# A helical minibinder against a bacterial translation initiation factor

The target is a bacterial translation initiation factor, or one domain of it.

Target sequence: MKPSKNNSSIVYSTDPDFKPEEEPSEQPVYTKSHELRLSLDRKQRAGKSVTIIEGFREPIEDIEALAKKLKSKCATGGTIKNRVIEIQGDHRAKIEAELTSLGYKVKRVGG

Starting 84-residue binder: SKKEVLKELDKLYKKISKKEDELNDIMKLIAKIKDLVEEQGGSKENKKIVDMLDKAFFEVDDANSPLMNAWDYVIDMIEIVENQ

In silico complex, binder last:
């Protein structure tokens, strides 16, 4: 607990002109009150897994953009089927961390 | 026979799964190369190479997505045959 009156970081707002982050990125931030469900499907793949992400309410274009980020982050392939993202392999921990950092509420569901 | 159909569906499932593994290995190599190029710095040439690696990654992924769809159908067929 350290009350910090940093030199000019707060005054920083007086001239934040070169704030290149002025345009928010293409994140689906405005619909994140809903809970995504994260699960693993392995019983159909003989020791292989597919990580499943469902519950999206965003437009399909936002789901597609997120799927590309997740595939890139996991360095693996995947597909979208009926508004559900499927990522090859068990990447639940990495995907949960990424979704949480983007502001989603995520629940792991068994099975 | 039902047994023979299930045996051949299992072979089909495994062949699709192997191709998915091979495509994912290619994608992992692309991602590794991208990381190495980015470690070299952000020269104009390196940024172009990174962009091309990203494009290649998603071209390979586009080939993988239909295989995942086919795999889903094979799983459904196995369940239908088993539950007759």
């Amino acid at each position: 607990m350290k009350p910090s009156k940093n030199n000019s970081s707060i005054v920083y707002s007086t001239d934040p002109d070169f704030k290149p982050e002025e345009e928010p990125s293409e994140q689906p931030v405005y619909t994140k009150s809903h809970e995504l469900r994260l699960s693993l499907d392995r019983k159909q793949r003989a020791g292989k897994s597919v990580t499943i992400i469902e519950g999206f309410r965003e437009p399909i274009e936002d789901i597609e953009a997120l799927a590309k980020k997740l595939k890139s982050k996991c360095a693996t392939g995947g597909t979208i089927k009926n508004r559900v993202i499927e990522i090859q392999g068990d990447h639940r921990a990495k995907i949960e961390a990424e979704l949480t950092s983007l502001g989603y509420k995520v629940k792991r569901v068994g099975g | 026979s039902k047994k023979e159909v299930l045996k051949e569906l299992d072979k089909l499932y495994k062949k699709i799964s192997k191709k998915e593994d091979e495509l994912n290995d290619i994608m992992k190599l692309i991602a590794k190369i991208k990381d190495l190029v980015e470690e070299q710095g952000g020269s104009k040439e390196n940024k172009k190479i990174v962009d091309m690696l990203d494009k290649a990654f998603f071209e390979v992924d586009d080939a993988n997505s239909p295989l995942m769809n086919a795999w889903d159908y094979v799983i459904d067929m196995i369940e239908i045959v088993e539950n007759q």

The target site spans a basic loop (Gln44, Arg45, Lys48), a helix (Lys68, Lys71, Ser72), a loop from Ala75 to Gly77, and strands carrying Val50, Gly78, Thr79, Glu86 and Gln88. Two binder helices lie against it. All structures and binding changes here are computed by a model, not measured.

## The center and flanks of the interface

The first variant changes binder Glu20, which hydrogen-bonds to target Gln88, to Leu, and Asp61, which salt-bridges target Lys71 and hydrogen-bonds to the Gly78 backbone, to Gly. The pair is predicted to be strongly deleterious. No reliable complex emerges, perhaps because both carboxylates are lost and glycine weakens the helix.

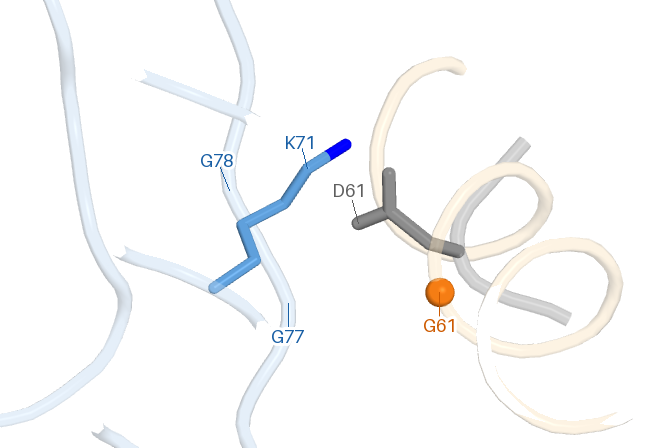
Asp61 to Gly near target Lys71, Gly77 and Gly78, with the old side chain gray, the new one orange and target residues blue. Throughout, dashed lines are the polar contacts of just the one model drawn; only those that persist from model to model count as bonds in the text.

Binder Tyr13 lies against target Gln44, Arg45 and Ala46, hydrogen-bonding to the loop's backbone. With Tyr13 to Leu and Glu20 to Tyr, the model finds binding less likely. Leu13 makes no lasting contact, Tyr20 rests on target Gln88, and neighboring hydrogen bonds disappear, suggesting a weakened polar network.

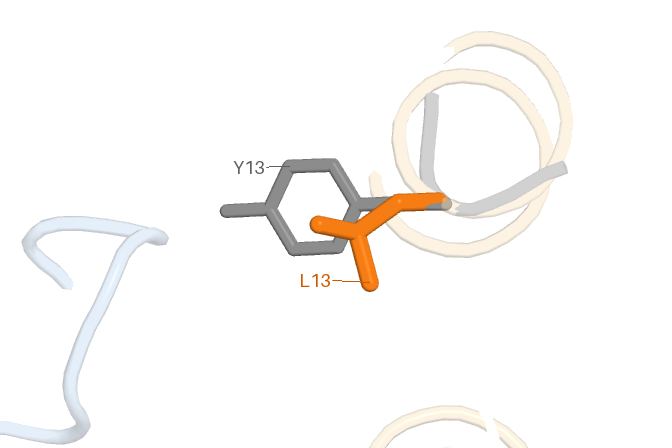
Tyr13 to Leu, with the old binder laid onto the new pose and no target residue near enough to draw.

Tyr13 to Lys is next paired with Asp72 to Glu, where the aspartate salt-bridges target Lys81 but sits near Glu86. The predicted effect is neutral, and the starting design stays. Lys13 only grazes target Gln44, Glu72 keeps both charge interactions, and binder Glu20 gains a salt bridge to target Lys48. Tyr13 thus appears replaceable in this setting.

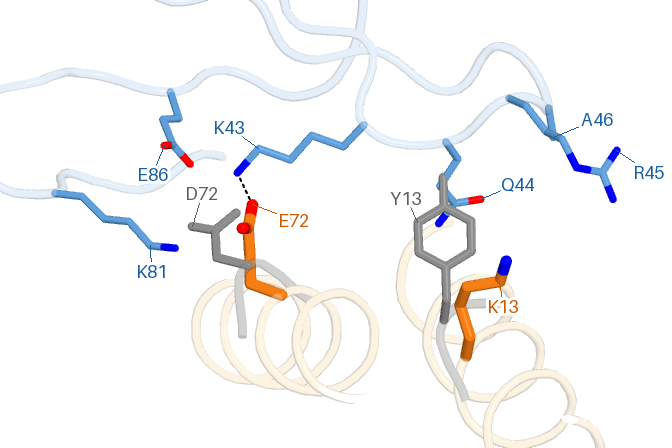
Tyr13 to Lys and Asp72 to Glu, with target Lys43, Gln44, Arg45, Ala46, Lys81 and Glu86.

## The target helix and the Gln88 region

Binder Lys28, which brushes target Ala75, becomes Gln, while Phe58, lying on target Lys68 and Lys71, becomes Asp. This is predicted to be deleterious. Gln28 settles against Ala75 and Asp58 salt-bridges Lys68, but a charge pair may not replace a ring covering the lysines' aliphatic stems.

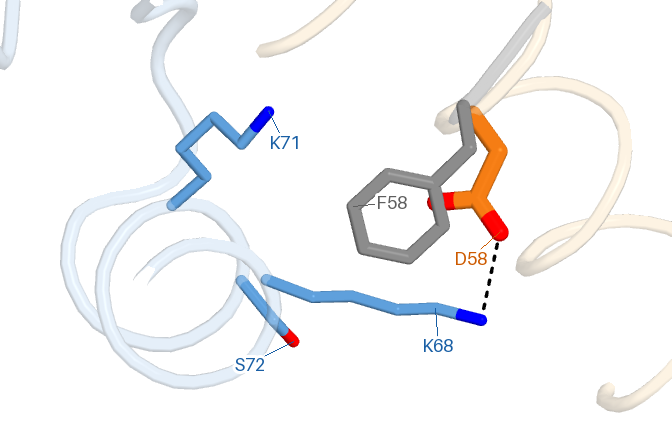
Phe58 to Asp beside target Lys68, Lys71 and Ser72.

Phe58 to Leu alters the same ring, together with Glu79 to Gly at a binder position with no persistent contact. Binding is much less likely, by the model, and placement becomes uncertain. Since the Asp58 variant still docked, ring loss alone seems insufficient; glycine may destabilize the second helix.

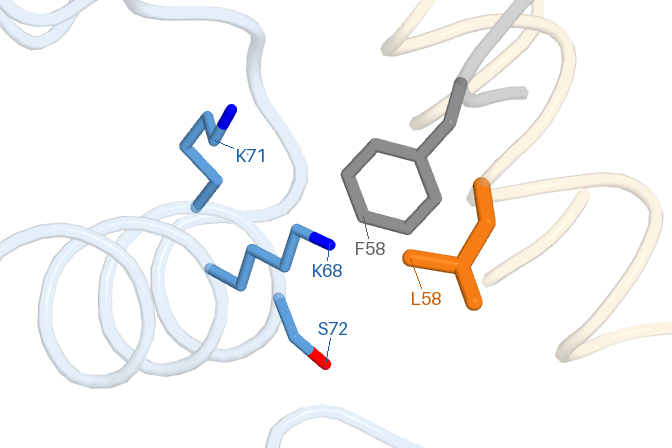
Phe58 to Leu beside target Lys68, Lys71 and Ser72.

Binder Asn24 hydrogen-bonds to target Thr76, Gln88 and the Gly77 backbone. Asn24 to Tyr, combined with Glu20 to Gln, is predicted to be deleterious. Gln20 leaves the target, and Tyr24 lies on Gly77 and Gln88. Despite gains elsewhere, binder Asn64 and Met68 lose Gln88, as though the ring crowds the center.

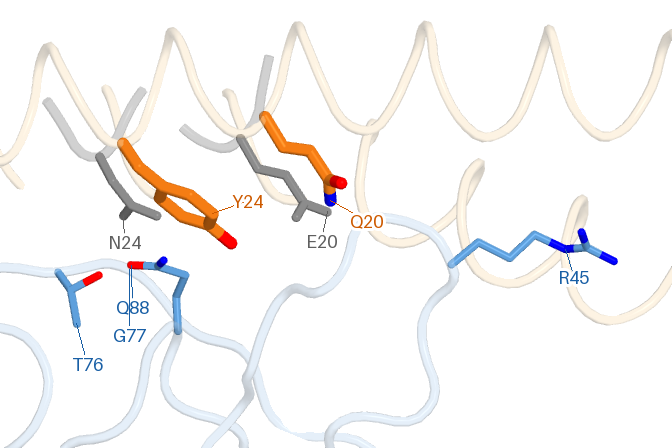
Asn24 to Tyr and Glu20 to Gln, with target Arg45, Thr76, Gly77 and Gln88.

Glu20 to Gln recurs with Phe57 to Asn, replacing a ring that covers target Lys71, Ser72 and Ala75. The model finds this variant far less likely to bind and cannot place it reliably. Gln20 allowed docking before, which casts suspicion on the lost hydrophobic cover at position 57.

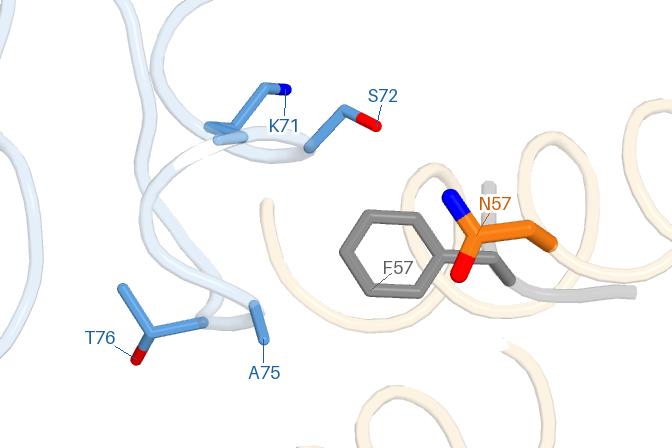
Phe57 to Asn near target Lys71, Ser72, Ala75 and Thr76.

## The surface around target Lys71 and Gly78

Binder Met27, resting on target Thr76 and Gly77, becomes Ser, and Asp61, the partner of target Lys71, becomes Glu. The prediction is strongly deleterious, with no dependable binding mode. Charge is preserved, so the longer acid, the lost methionine packing or both may be responsible.

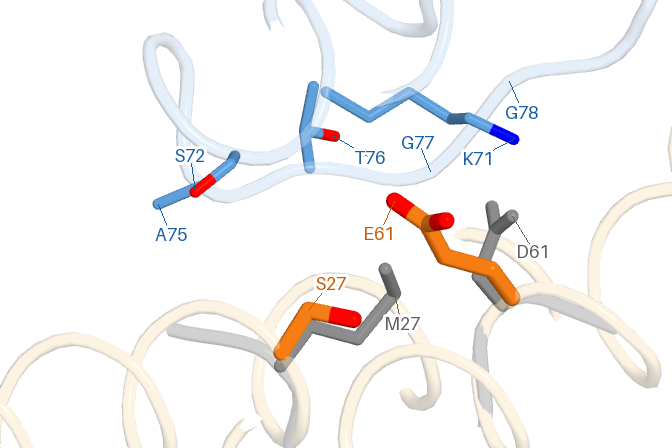
Asp61 to Glu and Met27 to Ser, laid onto the earlier design's pose, with target Lys71, Ser72 and Ala75 through Gly78.

Asp61 to Gly returns alongside Trp71 to Glu, at a binder residue lying on target Gln44 and Val50. Binding is again much less likely, by the model, and no convincing complex forms. Losing a salt bridge and a large nonpolar contact together could explain this.

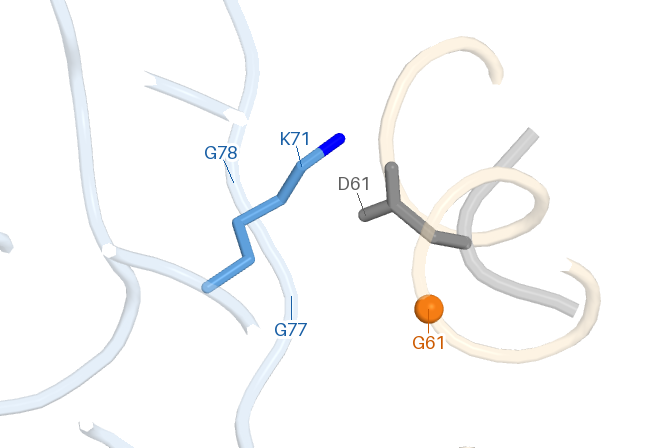
Asp61 to Gly near target Lys71, Gly77 and Gly78.

Asp61 to Pro accompanies Ala31 to Ser, where the alanine just reaches target Ala75. These mutations are predicted to be strongly deleterious, leaving the docking unresolved. Proline removes the charge and probably distorts the helix at the heart of the interface.

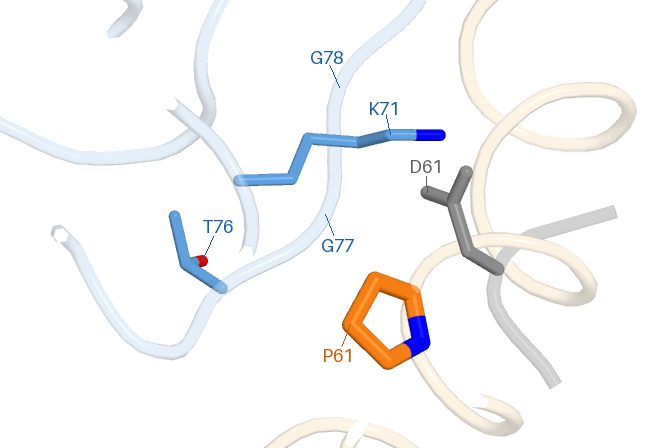
Asp61 to Pro near target Lys71, Thr76, Gly77 and Gly78.

## The target loops and adjoining strands

Gln40 to Leu, at a binder position without stable target contact, is combined with Trp71 to Leu, replacing the ring on target Gln44 and Val50. The pair is predicted to be beneficial and becomes the best design so far. Leu40 stays off the target, Leu71 skims Lys48, and binder Glu20 gains a salt bridge to that lysine. Less bulk may let the loop settle differently, though neither mutation is isolated.

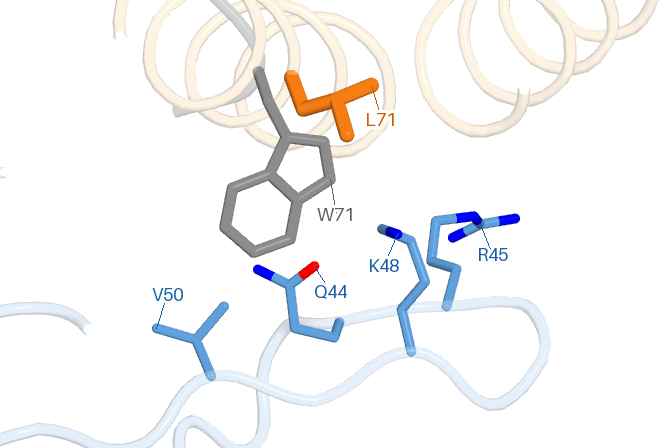
Trp71 to Leu, with target Gln44, Arg45, Lys48 and Val50.

On this background, Asn24 to Thr alters the hydrogen bonding to target Thr76, Gly77 and Gln88, and Asn69 to Pro replaces a partner of target Lys81. The variant is more likely to bind, by the model, and both mutations are carried forward. Thr24 lies against Thr76 and keeps the Gln88 bond, Pro69 grazes target Thr79, and binder Met68 reaches target Val50. Several polar contacts vanish, so the contacts do not readily explain the gain.

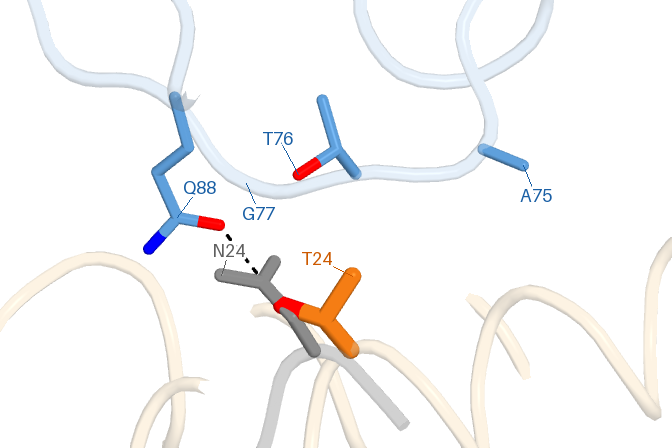
Asn24 to Thr, with target Ala75, Thr76, Gly77 and Gln88.

In the new best design so far, binder Tyr13 hydrogen-bonds to target Gln44 and the Arg45 backbone, and Phe58 rests on target Lys68. Tyr13 to Glu with Phe58 to Asp is predicted to be deleterious. Glu13 only skirts the loop, Asp58 pairs with Lys68, and binder Asp10 loses its salt bridge to Arg45. Added negative charge apparently cannot offset the missing rings.

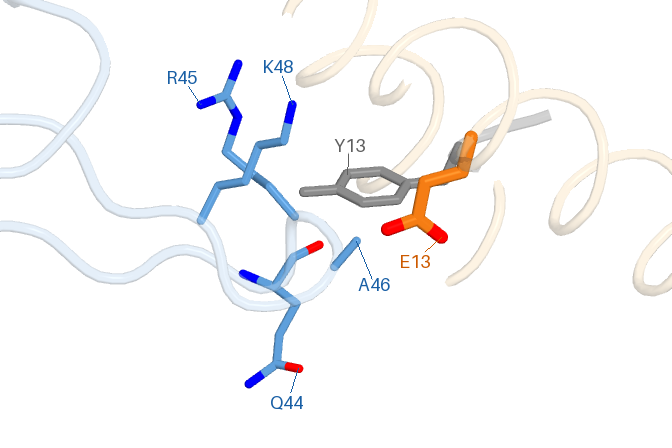
Tyr13 to Glu, with target Gln44, Arg45, Ala46 and Lys48.

Thr24 to Asn reverses the earlier mutation beside target Thr76 and Gln88, while Ser65 to Ala removes a hydroxyl bonded to the target's Gly78 backbone. The model finds binding less likely. Asn24 recovers its former hydrogen bonds, but Ala65 scarcely meets Gly78 and Thr79. The serine may matter, threonine may fit better, or both.

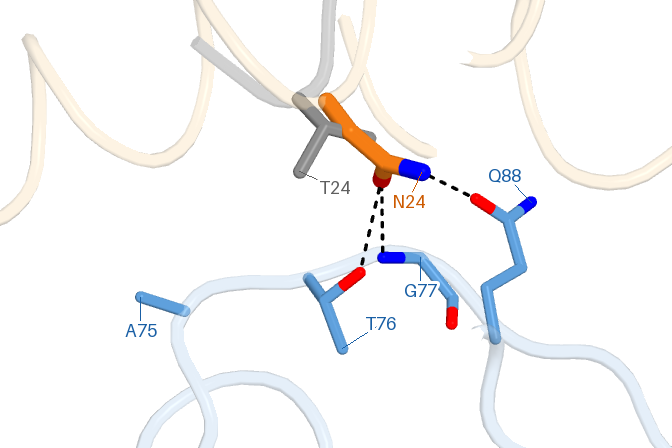
Thr24 to Asn, with target Ala75, Thr76, Gly77 and Gln88.

## The edges near target Arg45 and Lys68

Tyr13 to Phe removes the hydroxyl facing the target's Gln44 loop, and Asp72 to Pro replaces an acid near target Glu86. The combination is predicted to be strongly deleterious. Phe13 lies on Arg45 and Ala46, Pro72 meets Gln44 and Arg45, and binder Glu20 replaces Asp10 as Arg45's partner. A second proline close to Pro69 may bend the helix, outweighing any relief of charge repulsion.

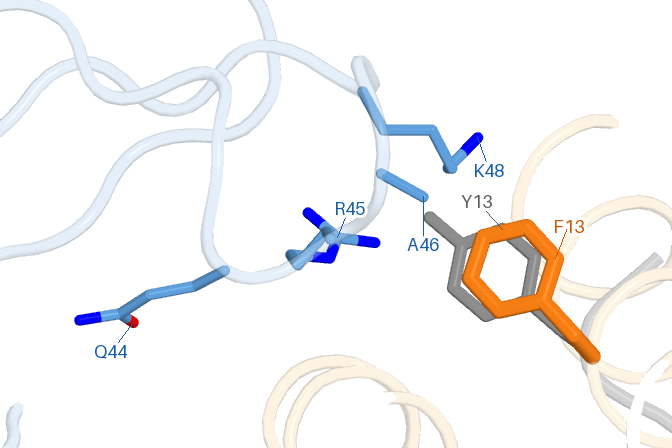
Tyr13 to Phe, with target Gln44, Arg45, Ala46 and Lys48.

Binder Ile75, touching target Gln44, becomes Thr, and Glu82, which has no regular contact, becomes Asp. The predicted outcome is neutral, and neither is kept. Neither new residue engages the target, and binder Tyr13 loses its Gln44 bond while Asp72 gains a salt bridge to target Lys43. This edge seems tolerant.

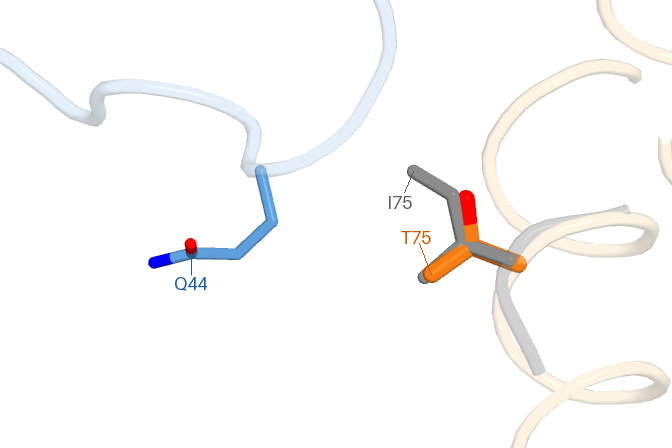
Ile75 to Thr beside target Gln44.

Asp10 to Trp replaces the binder's salt bridge to target Arg45, and Phe58 to Glu replaces the ring on target Lys68. The variant is less likely to bind, by the model. Trp10 rests on target Ala46, Glu58 both touches and salt-bridges Lys68, and binder Tyr13 loses its Gln44 bond. Again, an acid may substitute poorly at position 58, although the lost Arg45 pairing could also contribute.

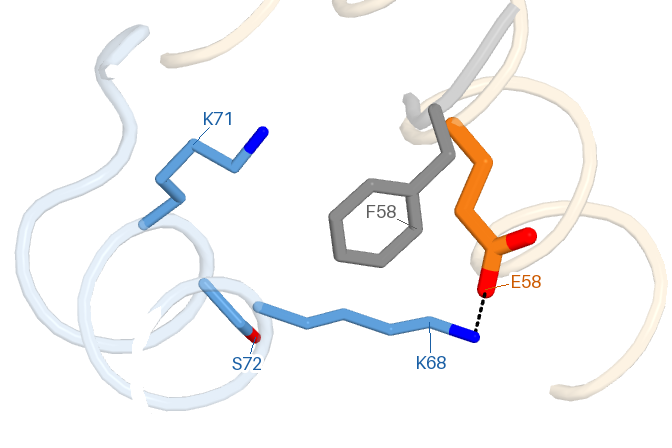
Phe58 to Glu beside target Lys68, Lys71 and Ser72.

## What the target favors

The best design overall carries Asn24 to Thr, Gln40 to Leu, Asn69 to Pro and Trp71 to Leu. It is predicted to be much more likely to bind than the start, with a confidently modelled interface.

Final binder: SKKEVLKELDKLYKKISKKEDELTDIMKLIAKIKDLVEELGGSKENKKIVDMLDKAFFEVDDANSPLMPALDYVIDMIEIVENQ

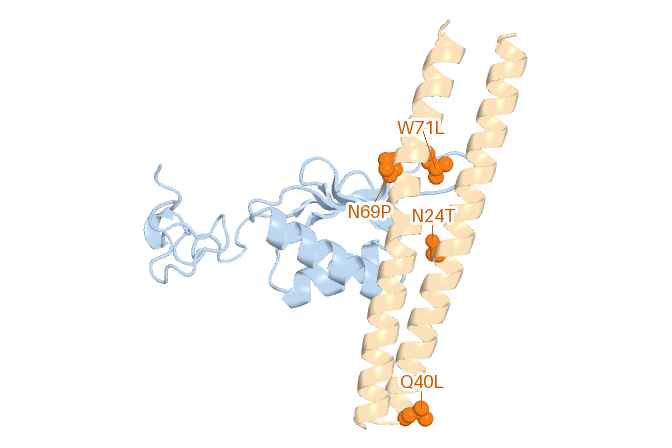
The final complex, with the target pale blue, the binder pale orange and side chains that differ from the start as orange spheres.

Because mutations came in pairs, preferences at single positions are inferences. The predictions favor aromatic Phe57 and Phe58 against the target helix, with Asp61 opposite target Lys71; every variant altering Asp61 loses reliable docking. Binder acids at 10, 20 and 21 complement target Arg45 and Lys48, while position 13 shows some tolerance.

At the center, they favor compact polar side chains, with binder Thr24 and Asn64 joining Glu20 at target Gln88, and Ser65 at the Gly78 backbone. Binder Met27 and Met68 supply nonpolar packing, and leucine suffices at 71.

They disfavor acids at 58, a bulky ring at 24, and glycine or proline in the second helix at 61, 72 or 79, although proline is accommodated at 69. An extra salt bridge or hydrogen bond does not by itself improve predicted binding.